# Side-chain swaps in a minibinder against a Geobacter tetratricopeptide repeat protein

The starting design was a helical minibinder of 82 residues, modelled against a tetratricopeptide repeat protein from Geobacter. All structures and binding effects described here were computed, not measured.

Target sequence: MKRITDVPNTSKEMQKLYDKFWDESGDFRKLLPEIDAFLQKYPNYVEALVLKARSLMAIGRNNEALKCLKMAKRADRWRLIGRFDEAEIYLDKKKHEESVKVYVEAVKAYAVELKNGMDSYLLCCNSESKEKLKELTQQALADFFAQDEENKPFEKLLGNFMKMKDEFRDN

Starting binder: MKTEEEKRVEKAKKALKKAKKLLKEAKDPDSGGGKPDIGVLIDIELLLLYVVVVTNDVSVLKKAIRVHRKYDIFIEKLRSKQ

The two are predicted to dock like this:
Amino acid sequence: MKRITDVPNTSKEMQKLYDKFWDESGDFRKLLPEIDAFLQKYPNYVEALVLKARSLMAIGRNNEALKCLKMAKRADRWRLIGRFDEAEIYLDKKKHEESVKVYVEAVKAYAVELKNGMDSYLLCCNSESKEKLKELTQQALADFFAQDEENKPFEKLLGNFMKMKDEFRDN
Amino acid sequence: MKTEEEKRVEKAKKALKKAKKLLKEAKDPDSGGGKPDIGVLIDIELLLLYVVVVTNDVSVLKKAIRVHRKYDIFIEKLRSKQ
């Protein structure tokens, strides 16, 4: 599936928005119009929709933030960015069942993405370590999703992740 | 006598507490600069995954949401600076 973030030149504009968001003096009320201007050019840009949601959450406008997160999910349902933000909004609204459901589904989807070679564990790895991480992650997650129930496979999955953790520490 | 579920909840609580501590240390600019060790980041991710894998306890999972979101945002910050 093609990722929306493959649009040329938008990564530089998106980076400027990220830089302003990470500024510790951050004025999210001033940032929101800039994100909106970006979204007028690129209405389905997943990272921008999530950044808008996080800016709205920071100023207490959680219902508007939730709309942005749902738009991001519709734009690319395979992207997991924003799922923990959604869970936190439900938690803040004291909708605990919805919060936990969204969270657990997101973590399970991250586990599937790791099986398929997601980059989150490759953030600073060299190429040899990245290949080994993919191999171990795929092996660990295959057991997690092949199980009929969640009993013994939890212990095996943990063992595989602890093996992967020790290997990276030794690197 | 503790059940298997109660044992899992205790392990999940310990894992979450450690993940929260490691994340706080990784974000602290005074404790080793702005580039945390990748092994620490992997530890945090695995600890958070472990919590979700071993328990369905709502109280633990609600706390895990807060820690995991902070971790996710921190990772996105690190990616955006590459």

The binder's third helix made most of the contacts. Its Ile65 lay among the target's Ala87, Leu91 and Tyr103, and its His68 hydrogen-bonded to Tyr103. Binder residues Arg66, Arg69 and Asp72 formed salt bridges, while Ile73 and Lys77 rested on the target's Trp22. From the second helix, Val52 met the target's Tyr103, Val104 and Val107. Each trial altered the current lead, the best design up to that point.

## 1. Leu46Trp + Ile65Phe + Arg79Met

These swaps yielded a far looser predicted binder. Trp46 found the target's Leu114, Leu141 and Leu158, Phe65 reached Phe84 but left Ser99, and Met79 only grazed the target. The binder shifted, and its Arg66 lost the salt bridges to Glu88 and Asp92. The added bulk may have displaced the helix, though no single swap could be blamed.

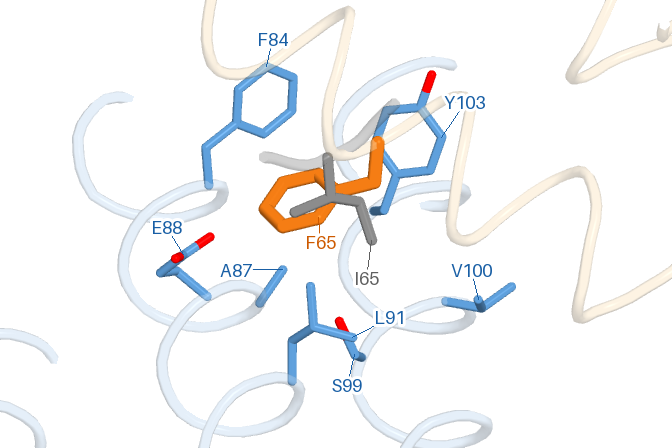
Ile65Phe near Phe84, Ala87, Leu91 and Tyr103, with the old side chain gray, the new one orange and target residues blue. Here and below, any dashes link polar atoms that lie close in one sampled model; some don't hold up in repeat predictions, and the text doesn't count them.

## 2. Ile73Leu

After Ile73Leu, the binder showed a gain in predicted affinity and became the current lead. Leucine touched the same target residues, Trp22 and Arg54, while the binder shifted and its Leu49 left Phe161. The contacts did not explain the gain, but leucine, lacking isoleucine's branch near the backbone, may have suited the helix better.

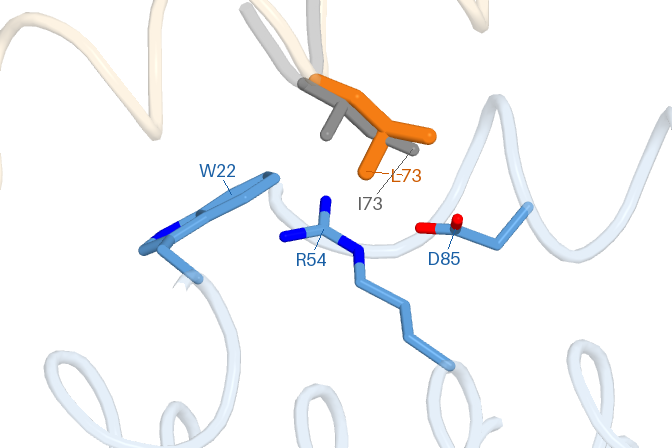
Ile73Leu beside the target's Trp22, Arg54 and Asp85.

## 3. Lys77Ile

Relative to the current lead, Lys77Ile made a much poorer predicted binder. Lysine had lain against the target's Trp22, whereas the variant could not be placed reliably. A long, flexible, charged chain may fit beside this ring better than a short, branched one.

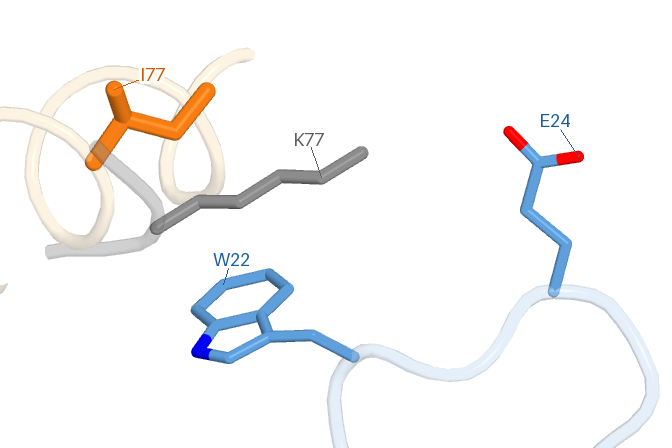
Lys77Ile, overlaid on the earlier pose, near the target's Trp22 and Glu24.

## 4. Ile42His

Ile42His was likely a wash. Isoleucine in the second helix had only brushed the target's Leu133, and histidine made no lasting contact, so little was apparently at stake.

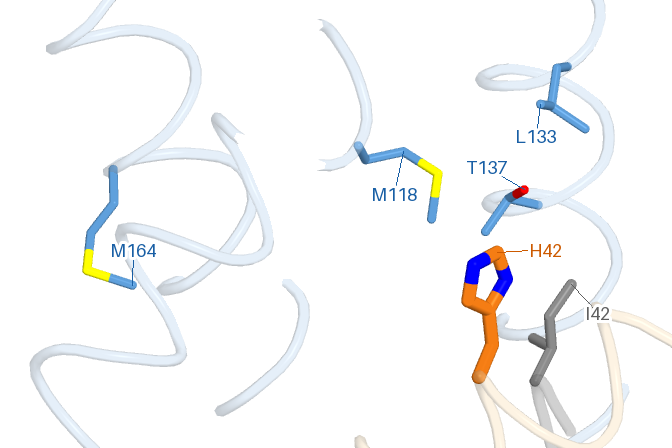
Ile42His near the target's Met118, Leu133 and Thr137.

## 5. Ser80His

According to the model, Ser80His left binding essentially unaffected. Both residues lay against the target's Tyr18 and made a backbone hydrogen bond to Gln15, an interaction that need not depend on the side chain.

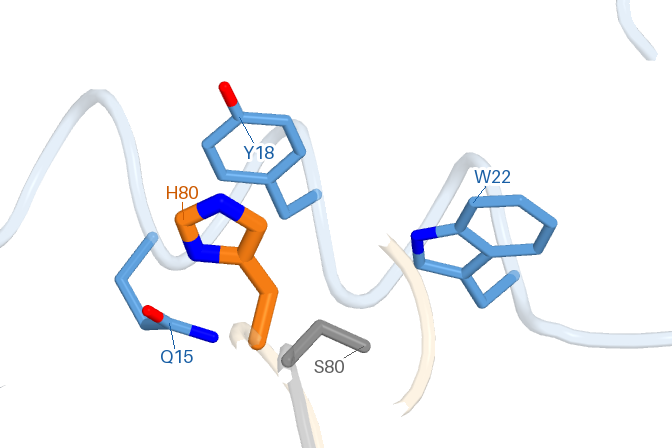
Ser80His beside the target's Gln15, Tyr18 and Trp22.

## 6. Leu41Val + Leu46Ala + Leu48His

This combination gave a far looser predicted binder, with no dependable pose. Leu46 had touched the target's Phe161, Leu48 had grazed Tyr103, and Leu41 had no regular partner. Removing these leucines together may have undermined the binder's own hydrophobic packing.

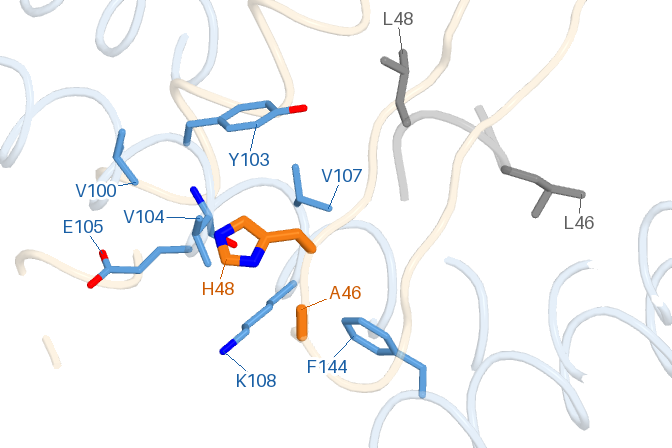
Leu46Ala and Leu48His, overlaid on the earlier pose, near the target's Tyr103, Val107 and Phe144.

## 7. His68Phe + Arg69Phe + Glu76Asp

After these swaps, predicted affinity fell steeply, and no convincing complex emerged. His68 had hydrogen-bonded to the target's Tyr103, and Arg69 had paired with Asp85 and Glu88, whereas Glu76 was peripheral. Phenylalanine can supply neither polar interaction, a plausible cause, although the swaps were not separated.

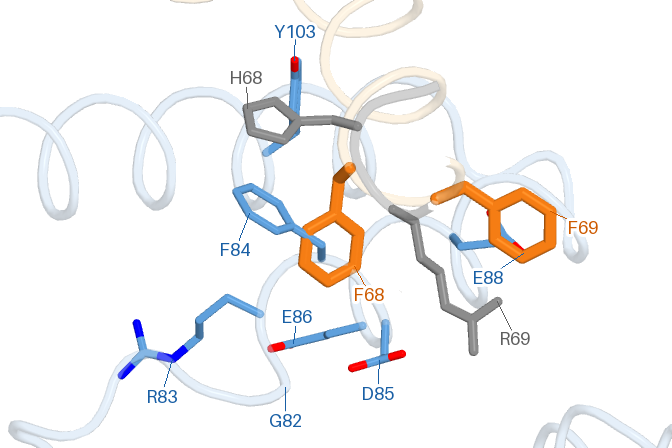
His68Phe and Arg69Phe, overlaid on the earlier pose, near the target's Phe84, Asp85, Glu88 and Tyr103.

## 8. Asn56Ser

Compared with the current lead, Asn56Ser made an equivalent binder in the prediction. It exchanged one small polar residue for another in a loop that position 56 kept clear of the target.

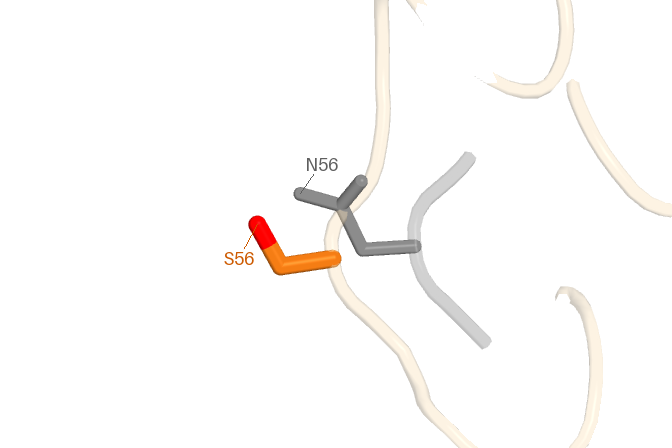
Asn56Ser, with no target residue close enough to draw.

## 9. Arg8Ser + Ile42Val + Leu46Phe

Together these swaps probably made no difference. Position 8 remained off the interface, Val42 met the target's Thr137, and Phe46 traded Phe161 for Leu114, Leu141, Phe154 and Leu157. Broader hydrophobic contact from the second helix thus brought no net predicted benefit.

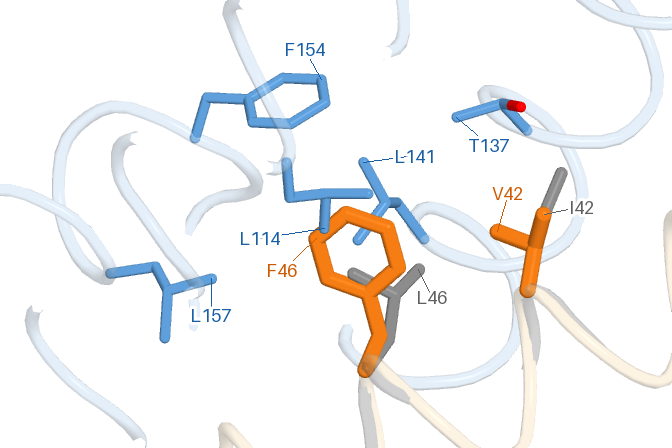
Leu46Phe and Ile42Val near the target's Leu114, Thr137, Leu141 and Phe154, with the old binder overlaid on the new pose.

## 10. Val53Gly + Ile65Val + Ser80His

According to the model, these swaps increased binding, and all three were carried into the new lead. Gly53 only skimmed the target's Phe144, where valine had rested, and Gln147. Val65 kept Ala87, Glu88, Leu91 and Tyr103 but released Ser99, while His80 preserved serine's contacts. Because Ser80His alone had been neutral, the smaller residues at 53 or 65 may have let the binder settle better as it shifted, but neither was tested alone.

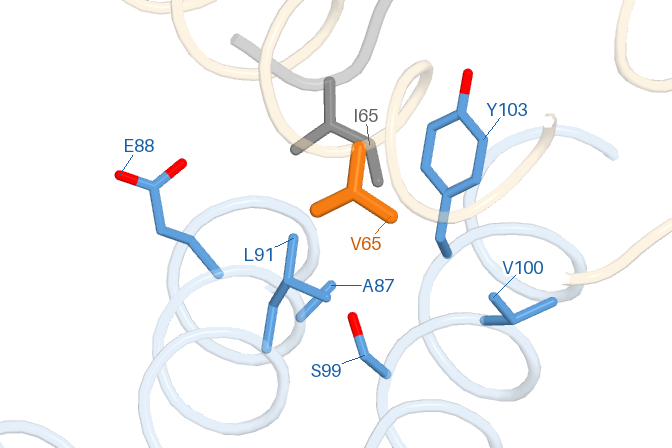
Ile65Val among the target's Ala87, Glu88, Leu91 and Tyr103.

## 11. Lys62Ala

Lys62Ala yielded a binder predicted to match the current lead. Alanine retained the target's Leu91 but lost lysine's packing and hydrogen bond with His96. The binder shifted, bringing its Val58 against His96 and its Lys77 into a salt bridge with Glu24, which may have compensated.

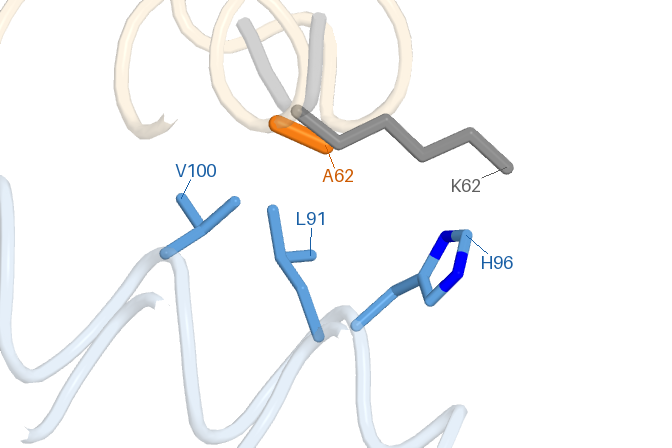
Lys62Ala beside the target's Leu91, His96 and Val100.

## 12. Ile42His

After Ile42His, now applied to the newer lead, predicted affinity remained at parity. The pose moved, but neither residue held a persistent target contact.

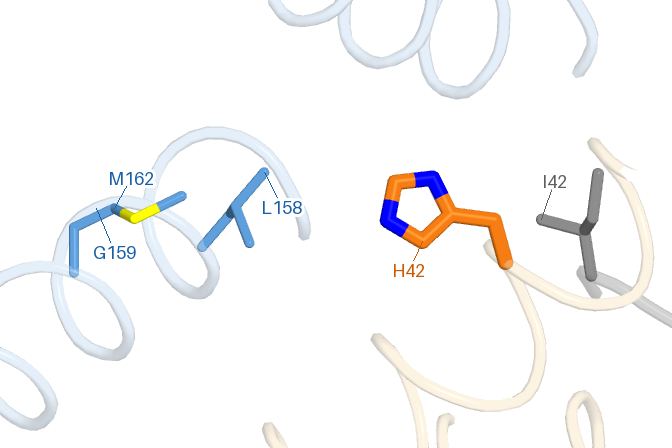
Ile42His near the target's Leu158, Gly159 and Met162.

## 13. Lys11Arg

Relative to the current lead, Lys11Arg gave a comparable predicted binder. Although the pose shifted, the swap conserved charge at a first-helix position that did not engage the target.

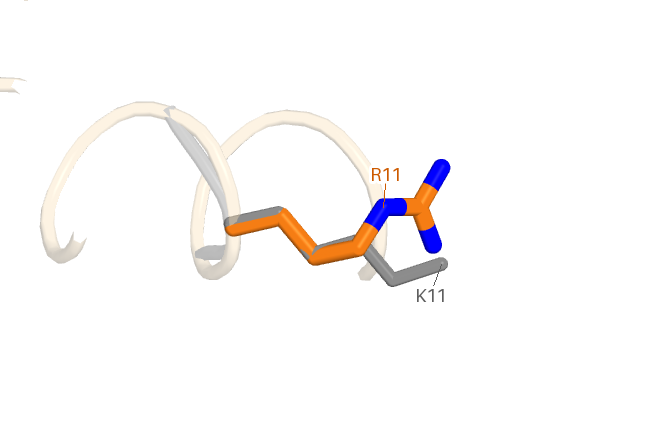
Lys11Arg, with the old binder overlaid on the new pose and no target residue within drawing range.

## 14. Leu46Ile + Ala64Lys + Gln82Met

This set was likely a major setback. The binder adopted a different pose, with Lys64 touching the target's Leu157 as well as Tyr103, Met82 reaching Leu123, and position 46 still unengaged. Alanine had sat directly against Tyr103, so a long, charged replacement may have forced the rearrangement, though the other swaps could have contributed.

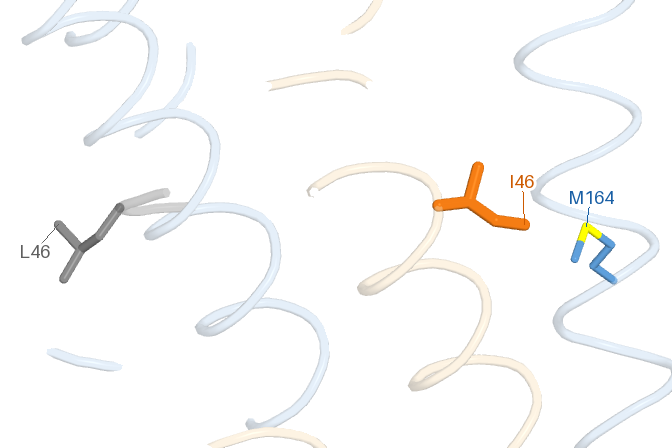
Leu46Ile near the target's Met164, with the old binder overlaid on the new pose.

## 15. Ile42His + Lys62Ala + His68Gln

In the model, these swaps left binding about the same. His42 now touched the target's Leu133 and hydrogen-bonded to Thr137, while Ala62 again gave up His96. Gln68 reproduced histidine's packing on Phe84 and Tyr103 and its hydrogen bond to Tyr103, suggesting that an amide could stand in for the polar ring.

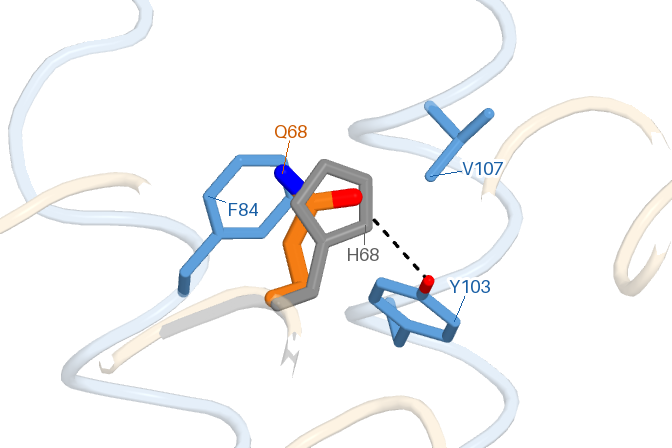
His68Gln beside the target's Phe84, Tyr103 and Val107, with the old binder overlaid on the new pose.

## 16. Tyr50Lys + Val54Asn + His80Tyr

These swaps yielded a binder with predicted affinity similar to the current lead's. Position 50 stayed out of contact, and position 54 still just brushed the target's Gln147. Tyr80 spread over Gln15, Tyr18, Asp19 and Trp22 and hydrogen-bonded to Asp19 instead of Gln15, without net advantage.

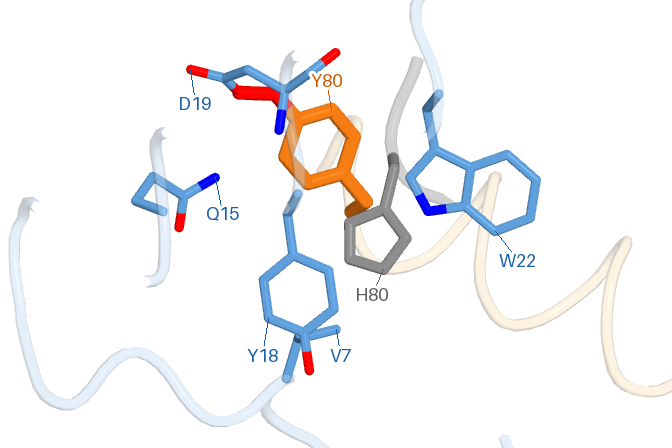
His80Tyr beside the target's Gln15, Tyr18, Asp19 and Trp22.

## 17. Lys11Glu + Ile42His + His80Tyr

After this combination, computed affinity was again level with the current lead. The charge reversal at 11 lay away from the target, and His42 only grazed Thr137. Tyr80 simply kept histidine's contacts with Gln15 and Tyr18, so its earlier reach to Asp19 did not recur.

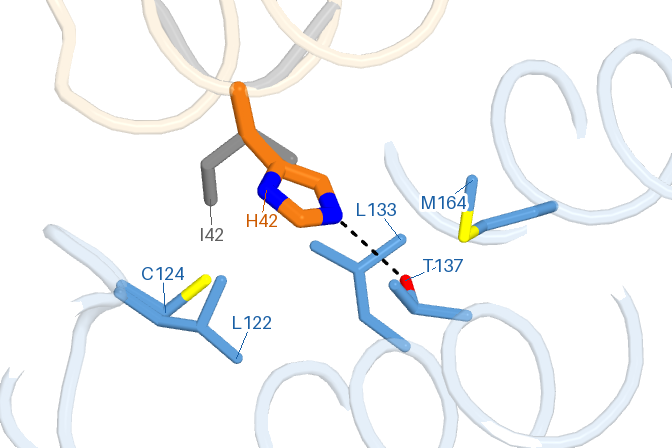
Ile42His near the target's Leu133, Thr137 and Met164, with the old binder overlaid on the new pose.

## 18. Arg69Tyr

Relative to the current lead, Arg69Tyr made a poorer predicted binder. In a shifted pose, tyrosine still lay against the target's Met57, Phe84, Asp85 and Glu88, but the salt bridges to the two acids were gone. With packing partners preserved, the missing positive charge was the likeliest cause.

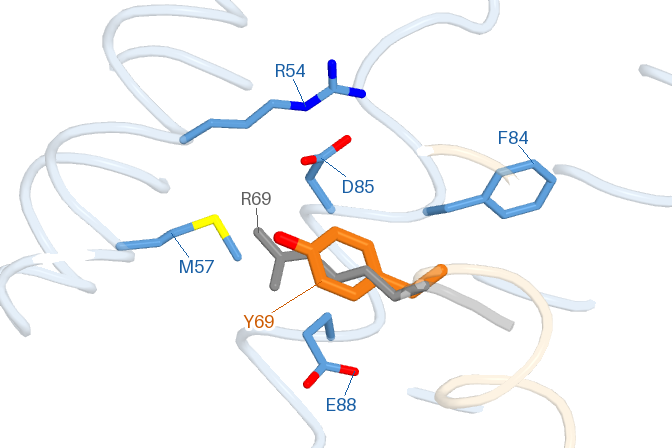
Arg69Tyr among the target's Met57, Phe84, Asp85 and Glu88.

## The resulting design

The best design was the lead from trial 10, carrying Val53Gly + Ile65Val + Ile73Leu + Ser80His. It was predicted to bind better than the starting design, through a confidently modelled interface.

Final binder: MKTEEEKRVEKAKKALKKAKKLLKEAKDPDSGGGKPDIGVLIDIELLLLYVVGVTNDVSVLKKAVRVHRKYDLFIEKLRHKQ

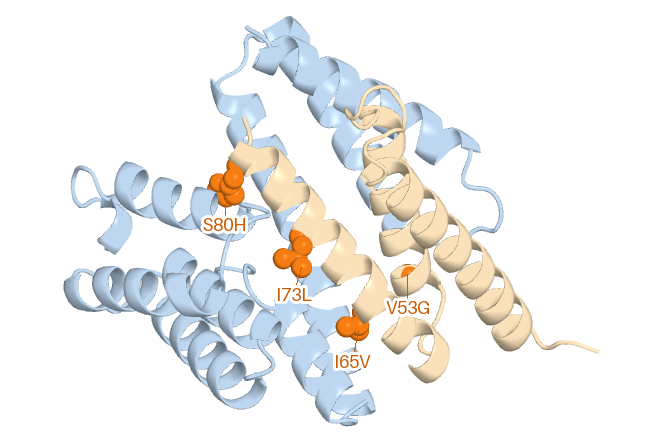
The final complex, with the target pale blue, the binder pale orange and side chains that differ from the start as orange spheres.

The predictions favored an interface carried by the binder's third helix. They supported arginine at 69 against the target's Asp85 and Glu88, leucine at 73 against Trp22 and Arg54, and lysine at 77 beside Trp22. Position 68 accepted histidine or glutamine, each hydrogen-bonding to Tyr103. Small residues at 53, 64 and 65 also appeared suitable, although that evidence came from combined swaps. Binder residues Val52, Leu61, Arg66 and Asp72 supplied packing and salt bridges but were never varied.

Positions 11, 42, 56, 62 and 80 tolerated the swaps tried, and extra contacts at the margins brought no evident gain. The predictions argued against an aromatic residue at 69 and isoleucine at 77, and more tentatively against bulk at 64 or 65 and against removing several second-helix leucines at once.